# A nanobody interface with a RelE/ParE family toxin

The target was a type II toxin-antitoxin system RelE/ParE family toxin from Sphingobacteriaceae: MNHILRYSPDAETDLDEIDEYYTDISSSVVKNFFKEFFETIAFIEQDPKLFQVRYRGIRIAPMYRYPYGIHYIHNQNSITILRVLHTKRYFK

The starting binder was a 125-residue nanobody: QVQLVESGGGSVQAGGSLRLSCAASGTIRSIALMGWFRQAPGKEREGVAALLLYGDSTYYADSVKGRFTVSLDNAKNTVYLQMNSLKPEDTALYYCAAFPSSSSGPLDELYAAYWGQGTQVTVSA

A model of the two together, with the target as the first chain:
């Protein structure tokens, strides 16, 4: 079953901040980050329950090459991306 | 929020060419794929062409393969649709669309999150 995917305003801000951070380093790093980011989104869509619930229904899908996690919730036919945070900025 | 602005529509004789542009602005890093749809009078809107913003994949409806080419200018966050060998049946309102995911149907409007206002293409015999 395909899911309707949405981003929270906080997640959109997180992505803009990540974009700014890596753009100061290299345009190729930005491209590679977002390539893996959307590959990780695809894993979430294929099996939204693969990653365990951490708190209040929130799951975290880790990225492989970058120290970021995708914080999301899954409800029936929808997936909402809540945050995209560096591993040092996860919930304490 | 993402805003999409199409341009480049117009009138052309059959066999001619047009290039459509779609400029994206706003929170564009939440967009995985961009594409083009069209709606002729009295018909349902249909997918035309799409591409991944962070990959090599492109997608085309069978009716436009070999005639239309979709491309991306990363520096301007702009997607183009080069339409060659135009036919009267290509006459339609053309829409740009943006998708937050690449794993759902790339030419299925159900999964598009953002739409432009459309640009008219008219191909005369």
């Amino acid at each position: 079953m395909n899911h309707i995917l949405r981003y929270s305003p906080d997640a959109e801000t997180d992505l803009d901040e990540i974009d700014e951070y890596y753009t100061d380093i290299s345009s190729s790093v930005v491209k590679n980050f977002f390539k893996e980011f959307f590959e990780t989104i695809a894993f979430i869509e294929q099996d939204p329950k693969l990653f365990q619930v951490r708190y209040r229904g929130i799951r975290i899908a880790p990225m492989y090459r970058y120290p970021y996690g995708i914080h999301y919730i899954h409800n029936q036919n929808s997936i909402t991306i809540l945050r995209v945070l560096h591993t040092k900025r996860y919930f304490k | 929020q993402v805003q999409l602005v199409e341009s480049g529509g117009g009138s052309v004789q059959a066999g001619g060419s047009l290039r459509l542009s779609c400029a994206a602005s706003g929170t564009i890093r939440s967009i995985a794929l961009m594409g083009w749809f069209r709606q002729a009078p009295g018909k349902e809107r249909e997918g035309v062409a799409a591409l991944l913003l962070y990959g090599d994949s492109t997608y085309y409806a069978d009716s436009v393969k070999g005639r239309f080419t979709v491309s991306l200018d990363n520096a301007k966050n702009t997607v183009y649709l080069q339409m060659n060998s135009l036919k009267p049946e290509d006459t339609a309102l053309y829409y740009c669309a943006a998708f937050p995911s690449s794993s759902s149907g790339p030419l299925d409007e159900l999964y598009a999150a953002y739409w432009g206002q459309g640009t008219q293409v008219t191909v005369s015999a």

The site spanned the target's N-terminal loop and strand (N2 to Y7) and helical residues from E12 to E45. Numbering runs sequentially along each chain, without an antibody scheme, and all mutations were in the binder. Every structure and binding outcome here was computed, and none was measured.

## CDR1 and CDR3 around target Y7, F38 and E45

The first mutant combined S30D and S101R. In CDR1, S30 had rested on target Y7, while S101 in CDR3 hydrogen-bonded to target E45. Predicted binding was greatly reduced, and no reliable complex emerged. Aspartate may have been repelled by nearby acidic residues, or arginine may have been too bulky.

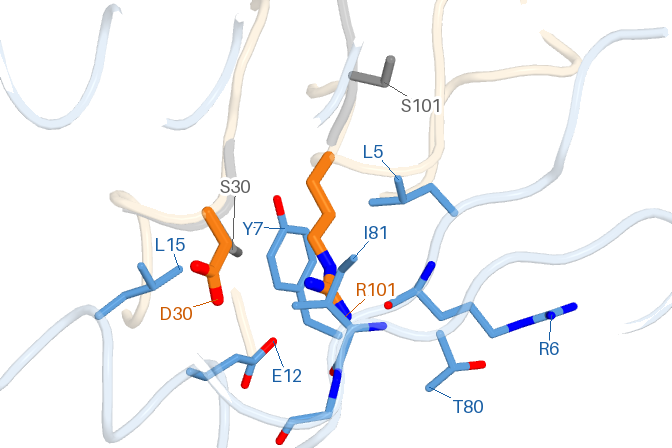
S30D and S101R on the earlier pose near target L5, Y7, E12 and L15, with old side chains gray, new ones orange and target residues blue. These views use one predicted model apiece and draw its polar contacts as dashes; the text counts only contacts that most of the models share.

S30D was next joined by I31K, A32R and Y114M. Binder A32 had lain against target F38, I31 had grazed the same ring, and Y114 had brushed target E12. The set was predicted to be very harmful. The binding mode became uncertain, possibly because charges were placed beside an aromatic surface.

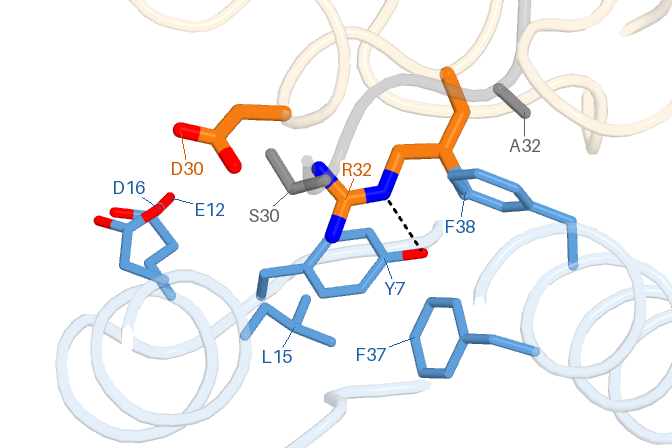
S30D and A32R near target Y7, E12, L15 and F38.

A32T and S101D altered the small residues facing target F38 and E45. Predicted binding was sharply reduced, again without a dependable pose. Aspartate would likely repel E45, and branched threonine may have crowded F38.

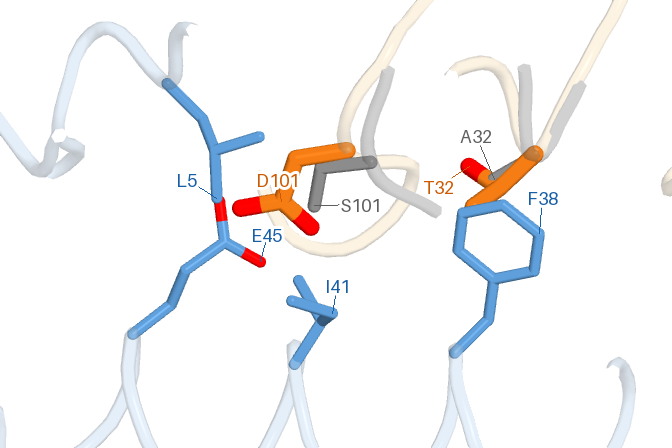
A32T and S101D on the earlier pose, with target L5, F38, I41 and E45.

Another mutant carried R29A, I31T, P100R and S101T. Besides the contacts of binder I31 and S101, these affected R29, which touched target F34 and formed a salt bridge with D19, and P100, which lay on target L5 and Y7. Predicted binding was reduced. A29 bonded to target D19 only through backbone, T31 still grazed F38, and T101 lost the E45 hydrogen bond. R100 gained a salt bridge to target D16 but left L5, and binder Q1 and T27 left target E12. These losses probably outweighed the gains.

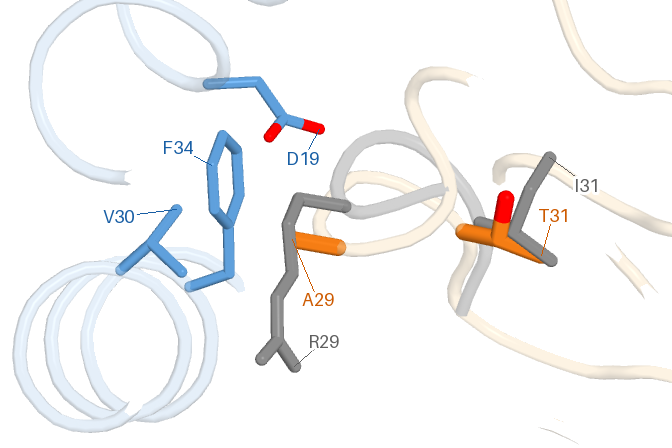
R29A and I31T near target D19, V30 and F34, with the old binder laid onto the new pose.

## CDR2 and the target's nonpolar surfaces

G55I replaced a CDR2 glycine that had no persistent target contact. It was predicted to be helpful, and this mutant became the best design so far. I55 settled against target K35, whose long hydrocarbon stem can support a nonpolar partner. That contact apparently outweighed the loss of hydrogen bonds from binder T27 and Y111.

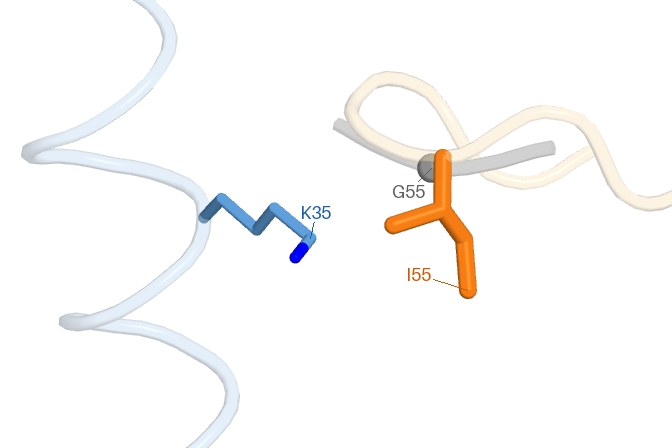
G55I beside target K35.

On that background, A32W and S101I enlarged the residues contacting target F38 and E45. The pair was predicted to be highly harmful, and the complex could not be placed reliably. Tryptophan may not have fitted, and isoleucine has no hydroxyl to offer E45.

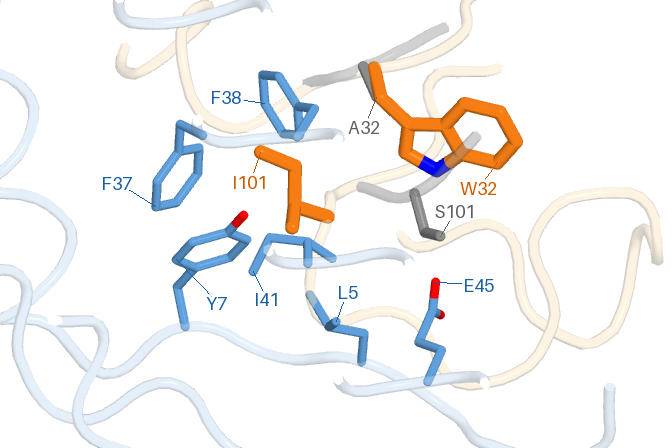
A32W and S101I on the earlier pose, with target L5, Y7, F38 and E45.

I31V and P100L changed a marginal contact with target F38 and a proline that now touched only target L5. Predicted binding was improved, and both mutations were carried forward. V31 remained marginal, whereas L100 covered target L5 and Y7, and binder Y111 regained its hydrogen bond to target N2. Leucine's greater nonpolar reach was the likelier cause, although it was not tested alone.

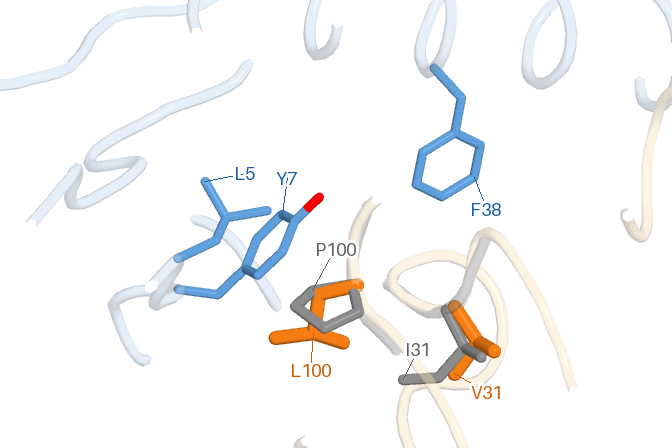
I31V and P100L with target L5, Y7 and F38.

## Polar contacts at target E12, E45 and N2

S30R and S101Q lengthened the serines that met target Y7 and E45. Predicted binding was greatly reduced. Yet R30 formed salt bridges with target E12 and D16, and Q101 hydrogen-bonded to E45 and the backbone of H3 and L5. Binder Q1 and T27 lost target E12, and Y54 lost target K31, suggesting that the longer side chains shifted the binder unfavorably.

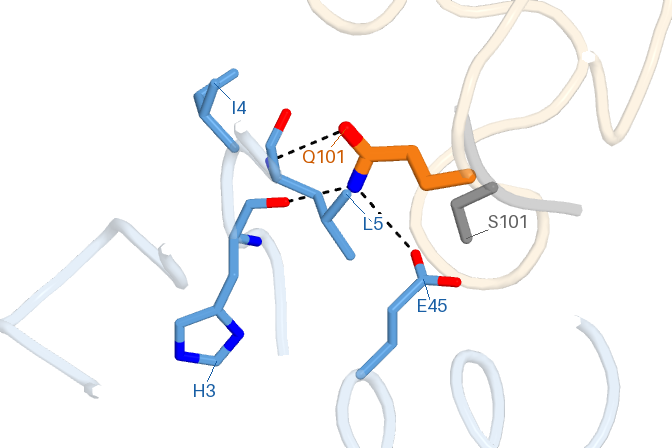
S101Q with target H3, I4, L5 and E45.

The next mutant combined the reversions V31I and L100P with S102D and S103T. Binder V31 had grazed target F38, L100 had covered L5 and Y7, S102 had no steady partner, and S103 had hydrogen-bonded to E45. The combination was predicted to be very harmful. P100 lost target Y7 and D102 found no partner, while T103 kept the E45 bond and touched A42. Poorer packing at position 100 and an added negative charge near E45 may both have contributed.

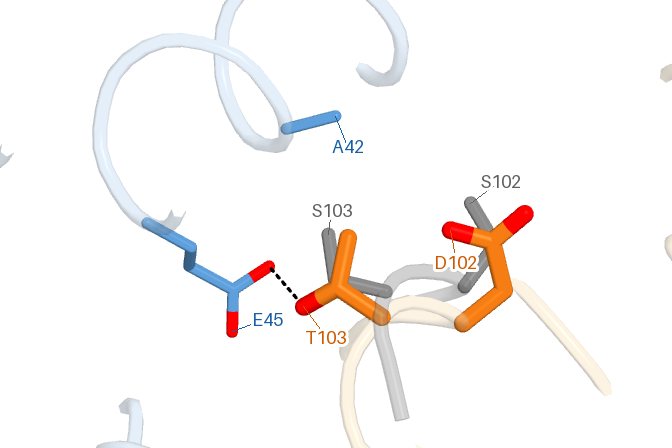
S102D and S103T near target A42 and E45.

T27N and S30Y replaced CDR1 residues resting on target E12 and Y7, respectively. Predicted binding was substantially reduced. N27 traded E12 for hydrogen bonds to target D16 and D19, and Y30 spread over Y7, E12 and L15. The added contacts did not explain the decline.

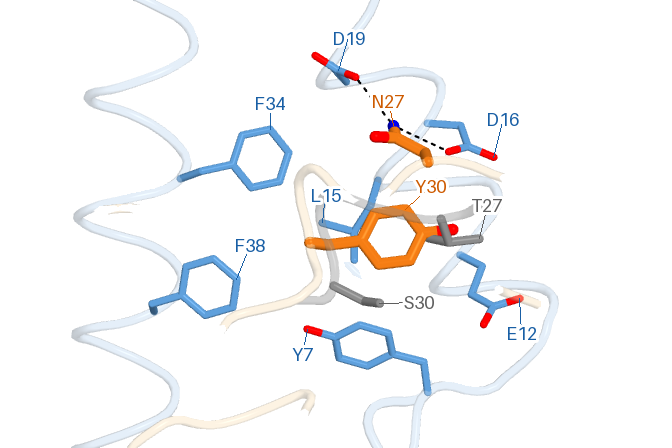
T27N and S30Y near target Y7, E12, L15, D16 and D19.

S103T was then made alone, at the serine bonded to target E45. It was predicted to be harmless but no better, and was not kept. Threonine's hydroxyl preserved that bond, and the residue also reached target A42, while binder Y111 lost its bond to target N2. This mutation was therefore unlikely to explain the earlier decline involving it.

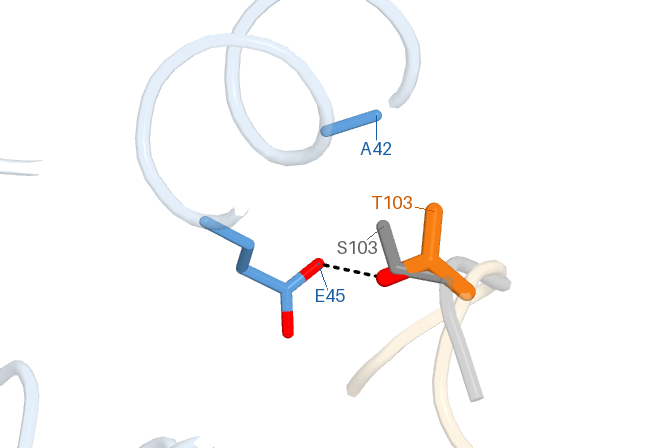
S103T with target A42 and E45.

Y111F removed the hydroxyl from a CDR3 tyrosine that both touched and hydrogen-bonded to target N2. Predicted binding was essentially unchanged, and tyrosine was retained. F111 still lay against N2, suggesting that the hydrogen bond contributed little.

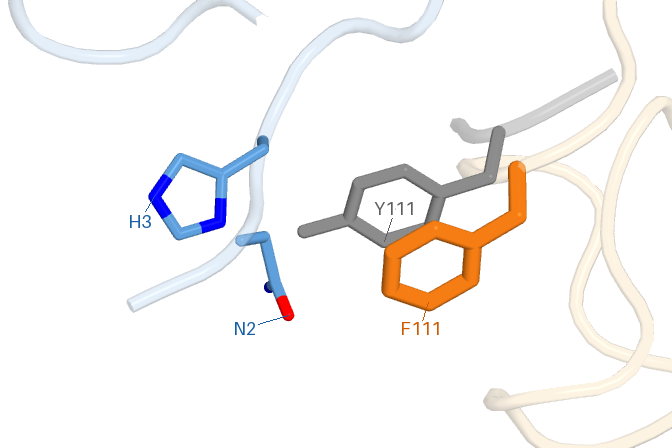
Y111F beside target N2 and H3.

T27L, S101N, S103H and Y111T together altered the contact with target E12, both serines bonded to E45, and the ring against N2. Predicted binding was sharply reduced. L27 still touched E12 and N101 still bonded to E45, but H103 and T111 had no stable contacts. Those losses were plausible causes, though neither was isolated.

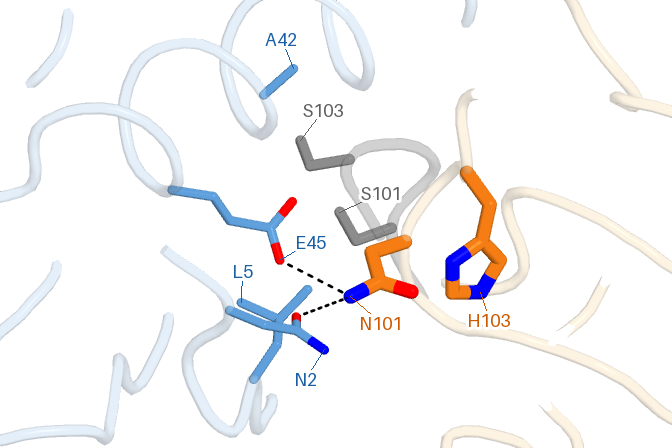
S101N and S103H near target N2, L5, A42 and E45.

S30Y by itself replaced the serine against target Y7. It was predicted to be very harmful. Y30 kept Y7 and hydrogen-bonded to target E12, and binder D56 gained a salt bridge to target K31. However, binder T27 lost E12 and Y54 lost K31. As with arginine, a large residue here seemed to disturb contacts elsewhere.

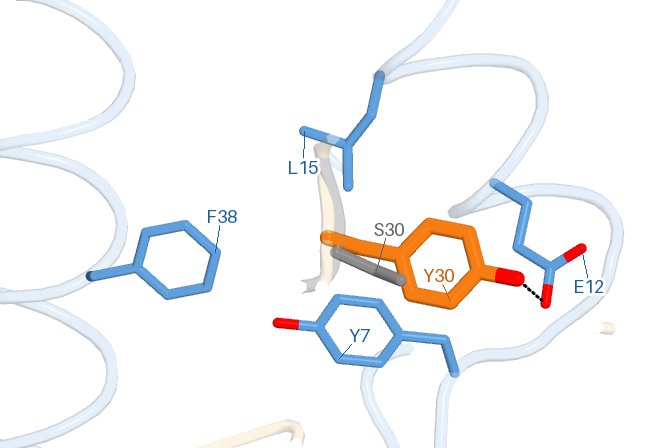
S30Y with target Y7, E12, L15 and F38.

## The helical face around target F38

Y54D replaced the CDR2 ring that lay across target K31, F34, K35 and F38. Predicted binding was greatly reduced, and no credible pose remained. Despite the neighboring lysines, a short acid apparently could not substitute for broad aromatic packing.

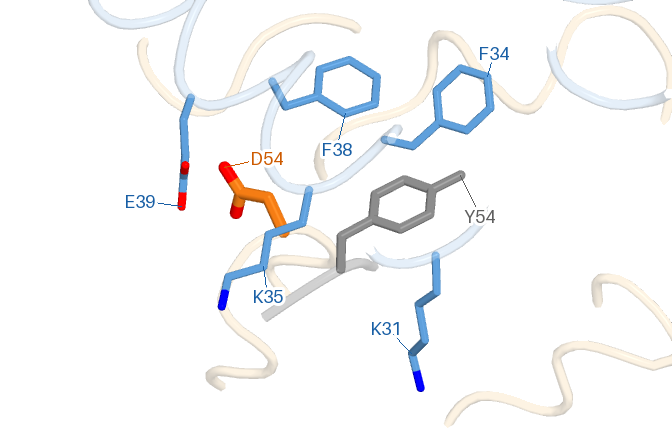
Y54D on the earlier pose, with target K31, F34, K35 and F38.

A32Q enlarged the alanine against target F38. This single mutation was predicted to be highly harmful. Q32 still touched F38, so no lost contact accounted for the result. Together with the threonine, arginine and tryptophan mutants, it suggested that little room was available.

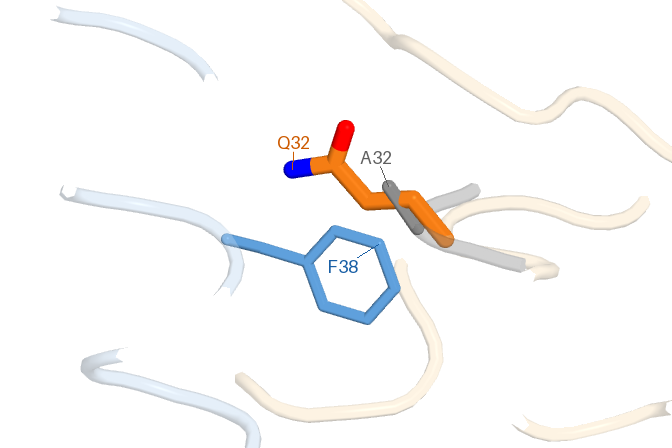
A32Q against target F38.

T27H, S102P, S103T and L110K were introduced together. Binder T27 had touched target E12 and S103 had bonded to E45, while S102 and L110 lacked steady contacts. Predicted binding was improved, giving a new best design so far with all four mutations. H27 kept E12 and added a hydrogen bond to target D16. P102 nestled against target F38, I41 and A42, T103 met A42 and E45, and K110 made no lasting contact. Since S103T alone had been neutral, the proline's packing and the histidine's bond were the likeliest contributors.

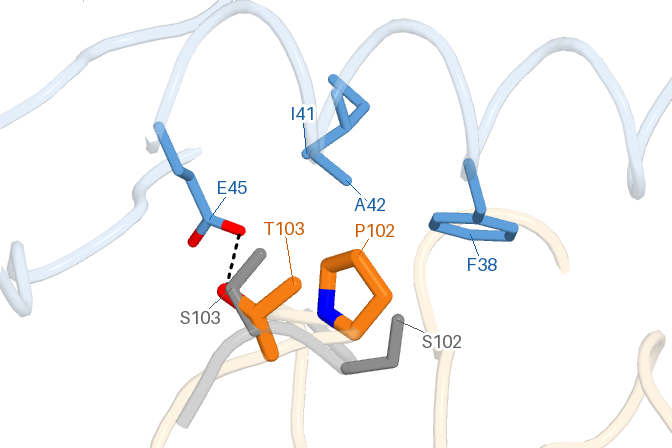
S102P and S103T with target F38, I41, A42 and E45.

Y54M and L100I changed the ring spanning target K31, F34, K35 and F38 and the leucine on L5 and Y7. Predicted binding was greatly reduced. I100 kept its partners, but M54 lost target K31 and F38. The missing ring was the more evident explanation, although isoleucine's different branching could also have mattered.

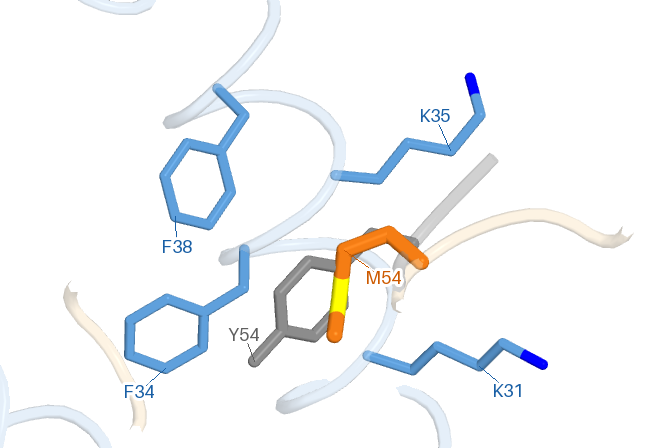
Y54M with target K31, F34, K35 and F38.

## The whole interface

The best design overall carried T27H, I31V, G55I, P100L, S102P, S103T and L110K. Its predicted binding was greatly improved over the start, and its interface was modelled with confidence.

Its sequence was: QVQLVESGGGSVQAGGSLRLSCAASGHIRSVALMGWFRQAPGKEREGVAALLLYIDSTYYADSVKGRFTVSLDNAKNTVYLQMNSLKPEDTALYYCAAFLSPTSGPLDEKYAAYWGQGTQVTVSA

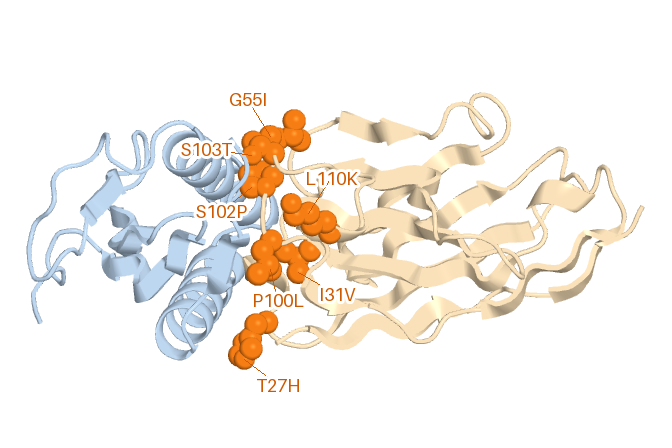
The final complex, with the target pale blue, the binder pale orange and side chains differing from the start as orange spheres.

The predictions favored nonpolar coverage of the target's helical face and strand. This meant an aromatic ring at binder position 54 across target F34 and F38, and isoleucine at 55 against target K35. Leucine at 100 on target L5 and Y7 and proline at 102 against F38, I41 and A42 were also favored, though only in combination with other mutations.

Around this core, the preferred design met the target's acids with H27 at D16, R29 at D19, and the small hydroxyl residues S101 and T103 at E45. Serine served equally at binder position 103, and either tyrosine or phenylalanine suited 111, beside target N2.

The predictions argued against enlarging binder S30 or A32, removing the Y54 ring, and adding aspartate near the target's acids. Every mutant that replaced binder S101 also fared worse, although each carried other changes. Extra salt bridges and hydrogen bonds did not improve predicted binding when bulky side chains displaced established contacts.